User: A leucine in a target loop lies between two helices of this minibinder. The target is an inhibitor I9 domain-containing protein from Saccharomycetales.

Target: MAGKSFIVTLKESAPDAQVAQFKRSINELGGAITHEFSLIKGYTVKLPEELHINKLKEGFNPIIANVEEDKEVHTQN

Starting binder: SLRRALQRVLLRSREPVAKRDLINSLVRAMSRALGKSERVMRREVDRLFNQAARKFGGPLDLPGDARLSWARVLKIIDSILEAVEAAQ

Backbone model:
Amino acid sequence: MAGKSFIVTLKESAPDAQVAQFKRSINELGGAITHEFSLIKGYTVKLPEELHINKLKEGFNPIIANVEEDKEVHTQN
Amino acid sequence: SLRRALQRVLLRSREPVAKRDLINSLVRAMSRALGKSERVMRREVDRLFNQAARKFGGPLDLPGDARLSWARVLKIIDSILEAVEAAQ
């Protein structure tokens, strides 16, 4: 019932302005960036609805290198 | 540099990779980048690998032929870089 998390990797060549737009679009969809990787331009993105990942892919296709569902959902109980 | 060496290991691991193969690749890449013998680096890579796995809550005692997803590889390698840089 909670949203799903994805690991989205952007191309290293992605302009900073488009990276910023990507981050803003996540917030506009009601999602959040829960982790930012230091090794590459990669983000763990939690989205309230699974279909929202398709909107991100379509809107930012030129700068996206990879998208993978983050199956490491941790539950303390 | 260490960052570029680790980036190359990550990018070559796009398909599921056996834990043993990832560790061997890390040992070779880090040995060259840091100028330490592979014997020394293997001990350090083993330690850092387990440290990163604990951080993400994954299973710690995977066999060497266990297949690791690209997402898990990314998390491990990113954590190793952070740990090495923090020790500077």

What surrounds that leucine?

Advisor: That is target Leu39, in a loop with Phe37, Ser38 and Ile40. Binder helices 1 and 4 rest against the loop's hydrophobic side chains and hydrogen-bond to its backbone, while helix 4 also forms salt bridges with target Asp70 and Glu72. All structures and binding changes here are computed, not measured.

User: Binder Leu81, on helix 4, rests against target Leu39. What does L81Y do?

Advisor: It is predicted to strengthen binding, so this mutant becomes the incumbent, the design that subsequent swaps build on and are compared with. Tyr81 touches target Ser38 as well as Leu39, and binder Leu6 now reaches Leu39 too. A better fit around the loop may be responsible.

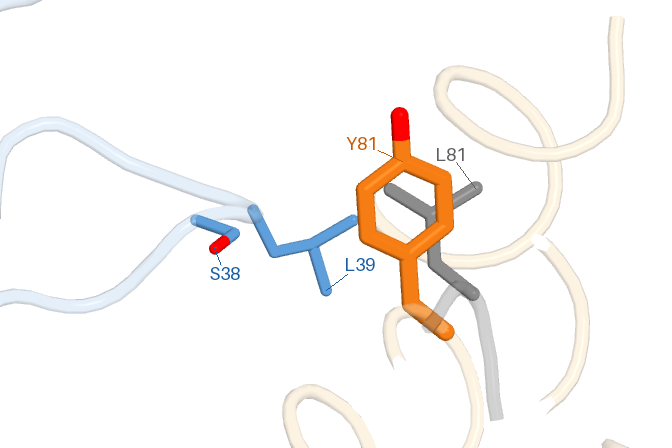
L81Y beside target Ser38 and Leu39, with the old side chain gray, the new one orange and target residues blue. Each close-up shows one of several predicted models, with close polar atoms joined by dashes; a bond that most other predictions lack is treated as absent in the text.

User: What about R14Y with F56W? Neither binder Arg14, in a loop, nor Phe56, on helix 3, has a lasting target contact.

Advisor: Computed binding goes up, and both swaps are kept. Tyr14 lies against target Asn66, and Trp56 against target His35 and Phe37. The rings probably widen the interface, though this pair cannot separate their contributions.

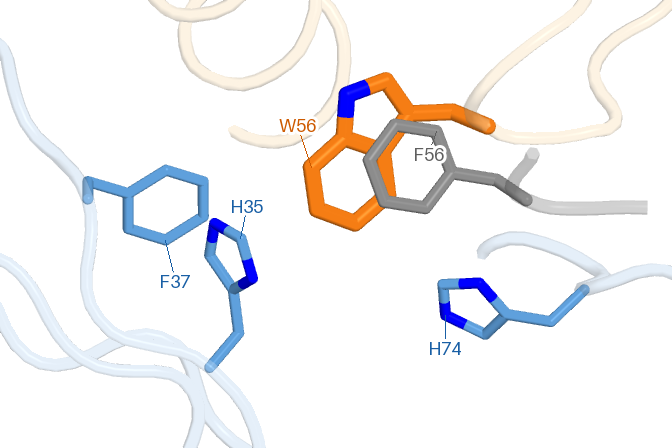
F56W near target His35, Phe37 and His74.

User: And Y81S, replacing the ring that touches target Ser38 and Leu39?

Advisor: It is predicted to be neutral, so Tyr81 stays. Serine only grazes Leu39, but contacts appear elsewhere, including binder Leu11 against target Ile40. These may compensate, and ring size alone seems not to explain tyrosine's advantage over leucine.

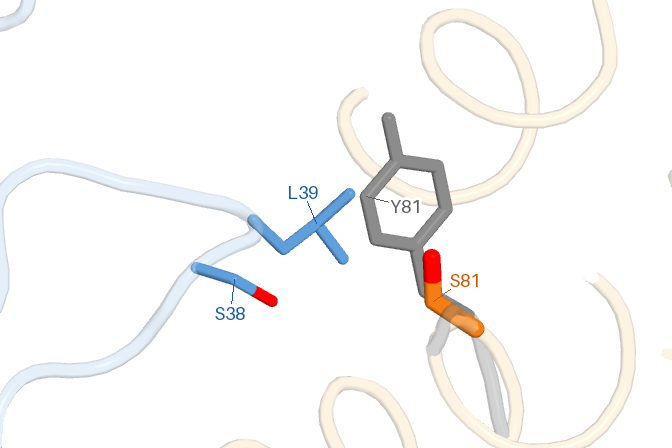
Y81S beside target Ser38 and Leu39.

User: Binder Tyr14 touches target Asn66, and binder Trp70, on helix 4, touches target Ile40. How does Y14L with W70S fare?

Advisor: The mutant underperforms in silico and is dropped. Leu14 makes no consistent contact, and Ser70 only brushes target Glu68. Lost aromatic packing is a likely cause, at either position or both.

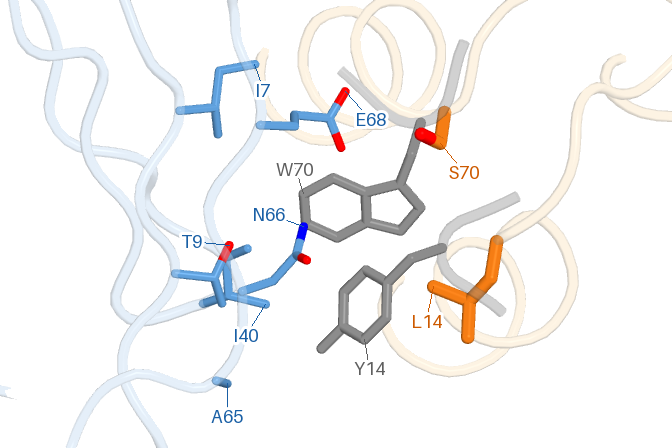
W70S and Y14L with target Ile40, Asn66 and Glu68.

User: Binder Arg3, on helix 1, leans on target Leu39 and hydrogen-bonds to its backbone. What happens with R3E?

Advisor: Computed binding is about the same, and Arg3 stays. Glu3 loses the hydrogen bond but still touches Leu39, suggesting that neither that bond nor the positive charge is essential.

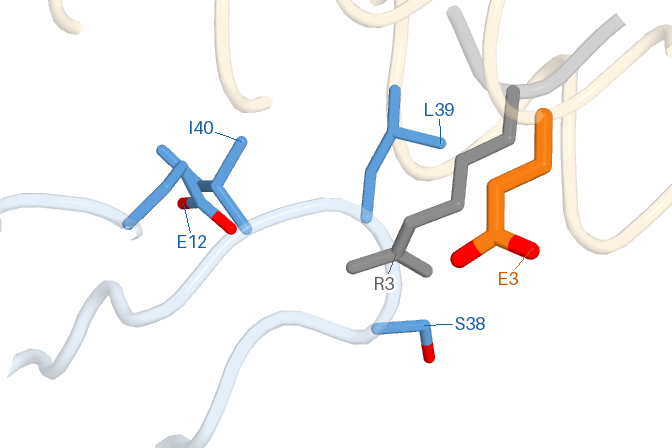
R3E near target Glu12, Ser38, Leu39 and Ile40.

User: What about K75T with E82R on helix 4? Binder Lys75 touches target Phe37 and forms a salt bridge with target Asp70, while binder Glu82 touches and hydrogen-bonds to target Ser38.

Advisor: The pair is predicted to impair binding, and neither is kept. Thr75 loses the salt bridge and scarcely reaches Phe37. Arg82 hydrogen-bonds to target Ser38 and the Glu36 backbone, but binder Trp56 comes away from target His35 and Phe37. Poorer coverage of Phe37 may be the cost, though neither swap can be singled out.

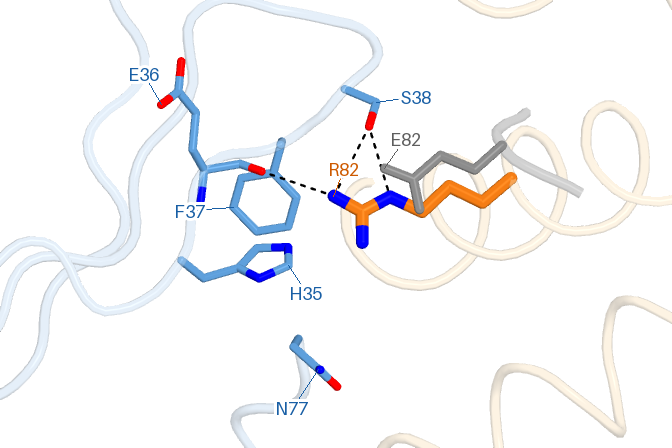
E82R near target His35, Glu36, Phe37 and Ser38.

User: How about W70F, shrinking the binder ring that rests on target Ile40?

Advisor: It is predicted to improve binding and joins the incumbent. Phe70 only skims target Thr9, Ile40, Asn66 and Glu68. However, binder Ser69 and the Ala71 backbone now hydrogen-bond to Glu68, so the smaller ring may let its neighbours settle against that target strand.

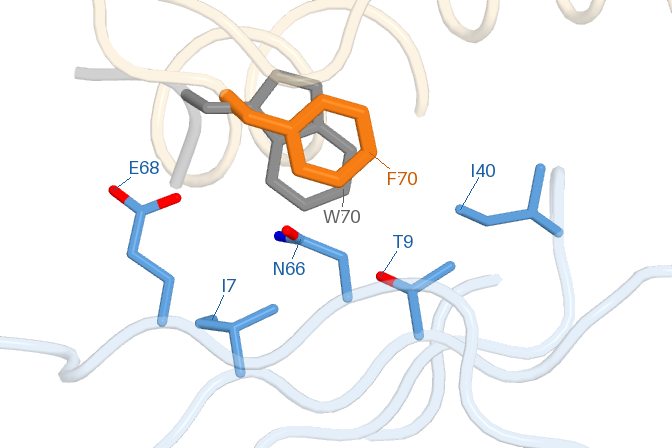
W70F among target Ile7, Thr9, Ile40, Asn66 and Glu68.

User: And F70S, removing the ring that makes those light contacts?

Advisor: Computed binding drops sharply, so Phe70 stays. Ser70 hydrogen-bonds to target Glu68, while binder Ser69 loses its bond there and Ala71 its packing. The ring probably fills space and supports its neighbours in a way serine cannot.

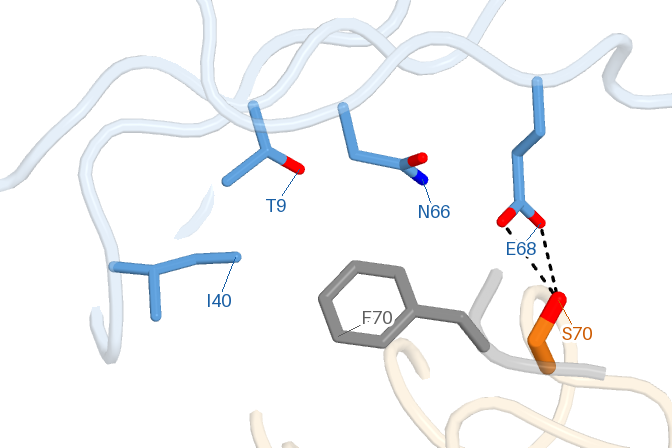
F70S with target Thr9, Ile40, Asn66 and Glu68.

User: Binder Asp78, on helix 4, touches target Phe37 and Ser38 and hydrogen-bonds to the backbone of Ser38 and Leu39. What does D78M do?

Advisor: It is predicted to be strongly deleterious and is discarded. Met78 lies against Phe37 and Leu39, but the backbone bonds vanish, and binder Arg3, Leu6 and Gln7 lose contacts with Leu39. A carboxylate is well suited to accepting hydrogen bonds from backbone amides, so aspartate likely anchors the loop.

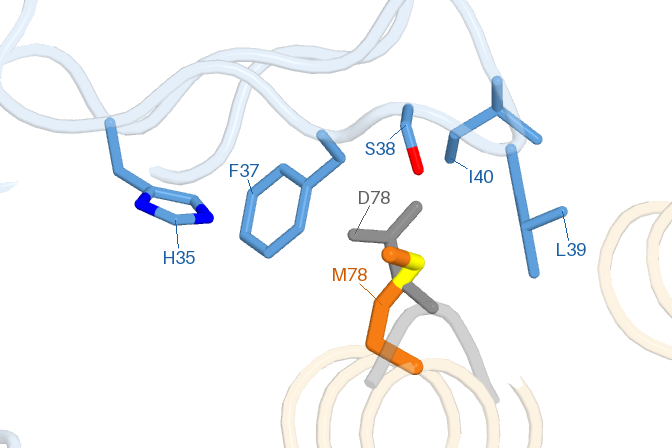
D78M beside target Phe37, Ser38 and Leu39.

User: Binder Tyr14 now lies against target Ala65 and Asn66. What about Y14T?

Advisor: It is predicted to weaken binding greatly, and Tyr14 remains. Thr14 has no persistent target contact. Its short, branched side chain presumably cannot reach the strand that the flat ring covers.

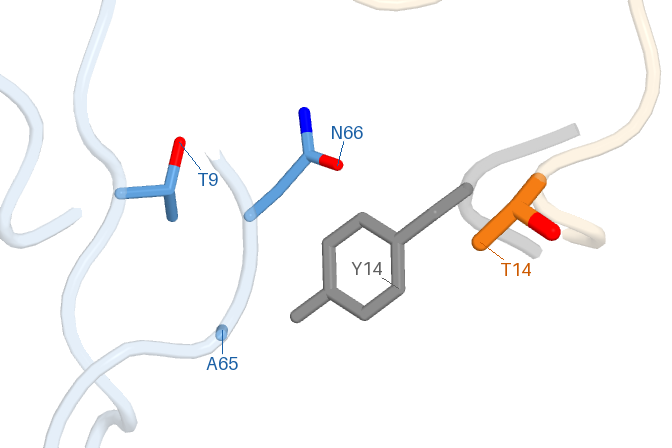
Y14T near target Thr9, Ala65 and Asn66.

User: What of E15G with I77T? Binder Glu15, in a loop, has no regular target partner, and Ile77, on helix 4, touches target Leu39.

Advisor: Computed binding goes down, leaving the incumbent in place. Gly15 also lacks a partner, Thr77 hardly meets Leu39, and binder Arg3 and Ser69 lose hydrogen bonds to the target. Thinner hydrophobic cover on Leu39 could be responsible, as could a binder loop loosened by glycine.

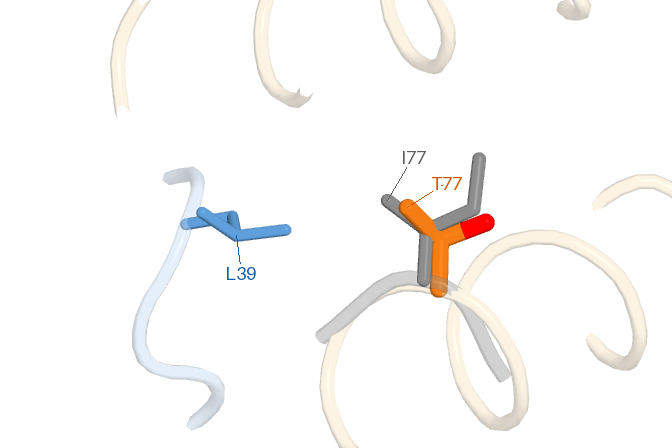
I77T beside target Leu39.

User: Binder Leu11, on helix 1, sits against target Ile40. How does L11V compare?

Advisor: It underperforms the incumbent in silico and is set aside. Val11 only just reaches Ile40, suggesting that this position needs length as well as hydrophobicity.

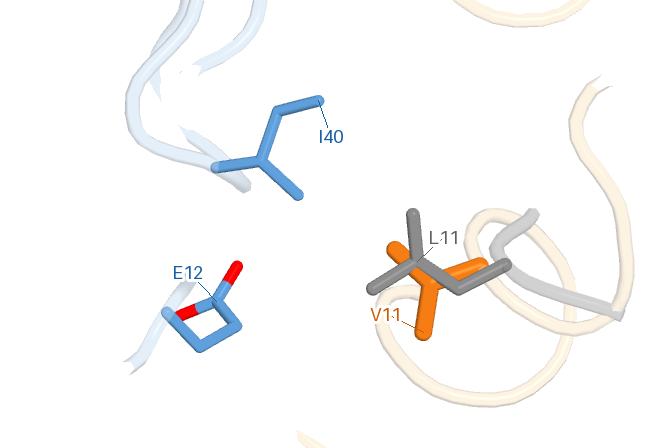
L11V near target Glu12 and Ile40.

User: Binder Arg72, on helix 4, forms a salt bridge with target Glu72. What happens with R72T?

Advisor: The swap is predicted to be neutral and is not adopted. Thr72 makes no lasting contact, and binder Lys75 also loses its bridge to target Glu72. These charge pairs may add little because water competes for them.

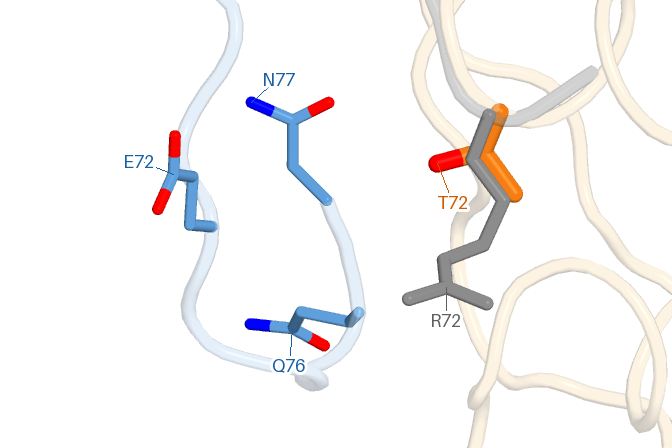
R72T near target Glu72, Gln76 and Asn77.

User: And R72H, replacing the same bridging arginine?

Advisor: Computed binding again holds level, and Arg72 stays. His72 finds no stable partner, and the same bridges disappear, supporting the inference that pairing with target Glu72 is dispensable.

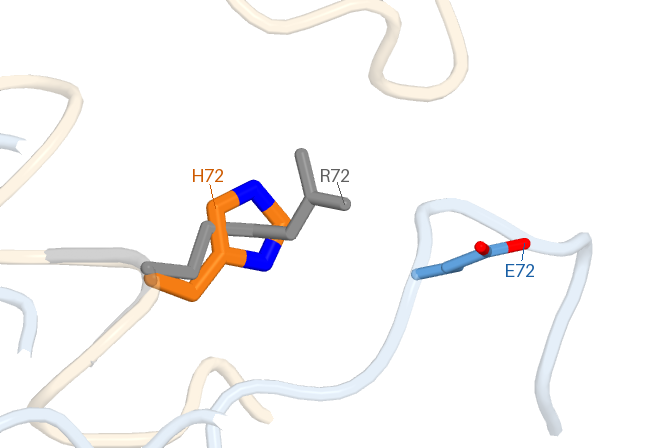
R72H beside target Glu72.

User: What about L11I with F70Y? Binder Leu11 touches target Ile40, and binder Phe70 skims target Thr9, Ile40, Asn66 and Glu68.

Advisor: The pair is predicted to impair binding severely and is dropped. Both new residues keep the old contacts, and binder Arg3 loses its hydrogen bond to target Leu39, which hardly explains so large a fall. Isoleucine's branching or tyrosine's hydroxyl might fit poorly, but their effects cannot be separated here.

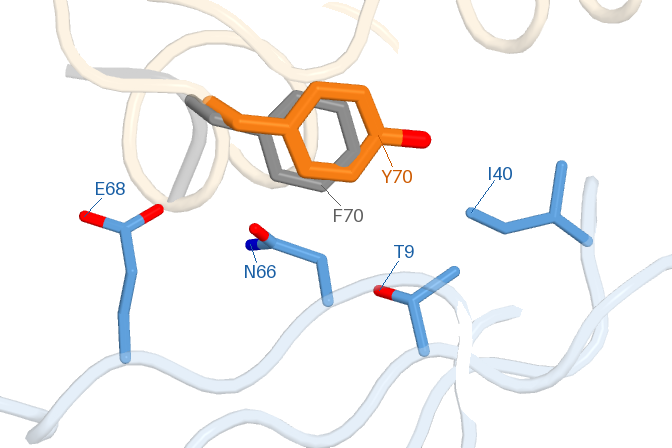
F70Y among target Thr9, Ile40, Asn66 and Glu68.

User: How does L11H do in place of that leucine against target Ile40?

Advisor: It is predicted to weaken binding, so Leu11 is retained. His11 has no steady hold on the target, and binder Arg3 loses its bond to target Leu39. As with valine, reduced hydrophobic contact with Ile40 is the likely cost.

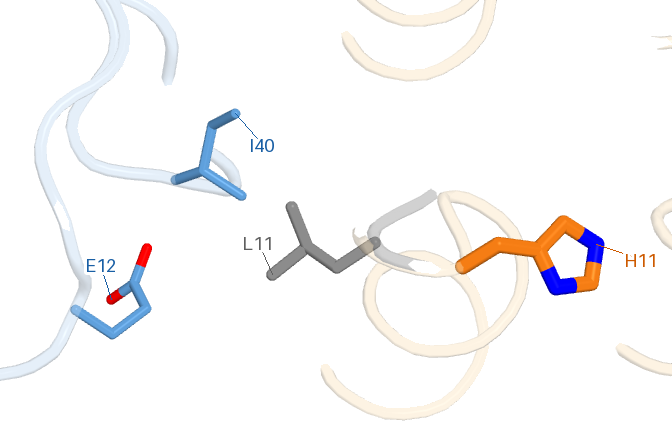
L11H near target Glu12 and Ile40.

User: Binder Leu74, on helix 4, rests against target Phe37 and Ile40. What does L74F do?

Advisor: Computed binding goes down steeply, and Leu74 stays. Phe74 keeps those partners and adds target Ile7 and Gly42, while binder Ser69 loses its hydrogen bond to target Glu68. The ring may crowd a space that leucine already fills, so extra contacts need not mean a better fit.

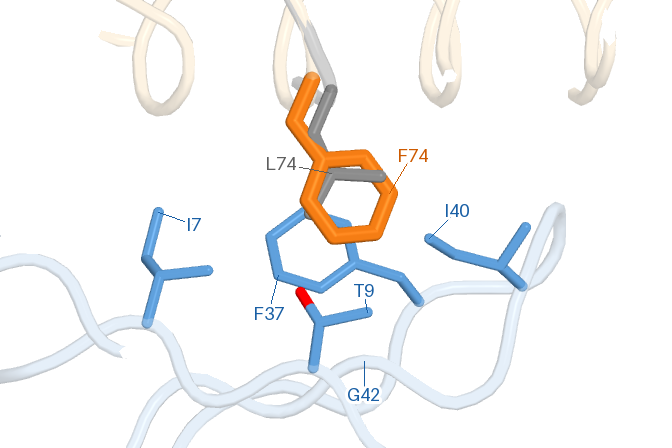
L74F among target Ile7, Phe37, Ile40 and Gly42.

User: And Y14F, taking the hydroxyl off the ring that covers target Ala65 and Asn66?

Advisor: The mutant roughly matches the incumbent in silico, so Tyr14 stays. Phe14 covers the same residues. Alongside the threonine result, this suggests that the ring matters much more than its hydroxyl.

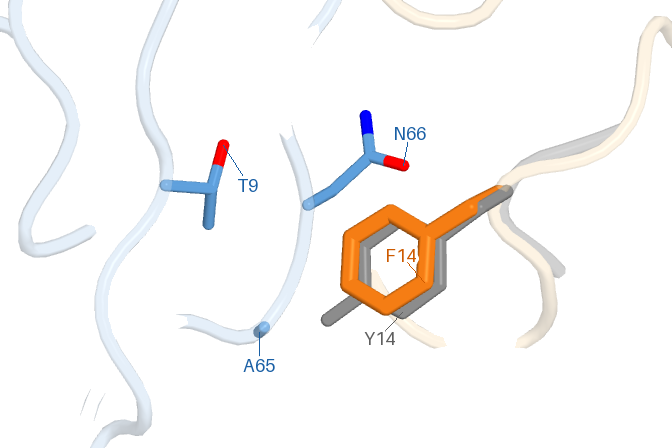
Y14F near target Thr9, Ala65 and Asn66.

User: Binder Leu10, on helix 1, touches target Ile40. What about L10M?

Advisor: It is predicted to be deleterious and is not kept. Met10 reaches both target Leu39 and Ile40, but binder Tyr81 and Glu82 lose their packing against target Ser38. The longer side chain may shift how the loop sits between the helices.

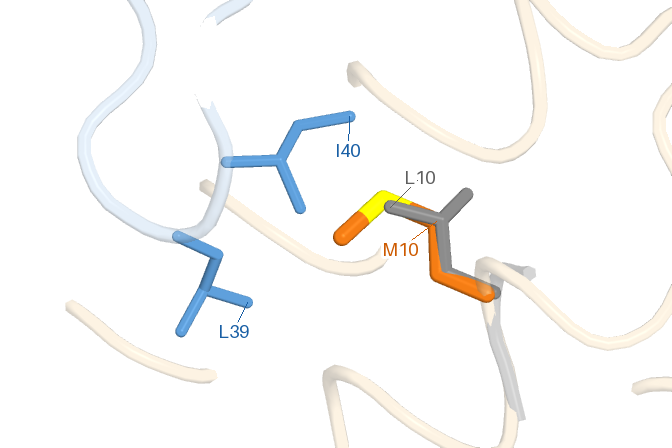
L10M beside target Leu39 and Ile40.

User: Which design comes out best?

Advisor: The incumbent carrying R14Y, F56W, W70F and L81Y. It far outperforms the start in silico, and its interface is predicted with confidence.

Its sequence: SLRRALQRVLLRSYEPVAKRDLINSLVRAMSRALGKSERVMRREVDRLFNQAARKWGGPLDLPGDARLSFARVLKIIDSIYEAVEAAQ

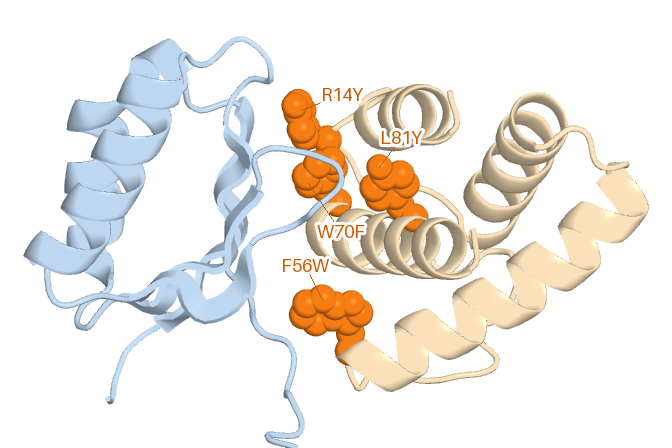
The final complex, with the target pale blue, the binder pale orange and side chains that differ from the start as orange spheres.

User: What does this target want from a binder?

Advisor: The predictions favor a close hydrophobic fit around target Phe37, Leu39 and Ile40, with binder Asp78 hydrogen-bonding to that loop's backbone. On the binder, this means leucine at 10, 11 and 74, an aromatic ring at 14, and phenylalanine at 70. Trp56, Lys75 and Ile77 also look useful, though their evidence comes only from paired swaps. Binder positions 3 and 72 tolerate the charge changes tried, and at 81 tyrosine is favored over leucine, with serine doing about as well as tyrosine.

The predictions argue most strongly against trading the binder's Asp78 for a hydrophobic side chain, enlarging Leu74 to a ring, removing the ring at 14 or 70, or combining L11I with F70Y. They also disfavor methionine at 10 and a shorter or polar side chain at 11.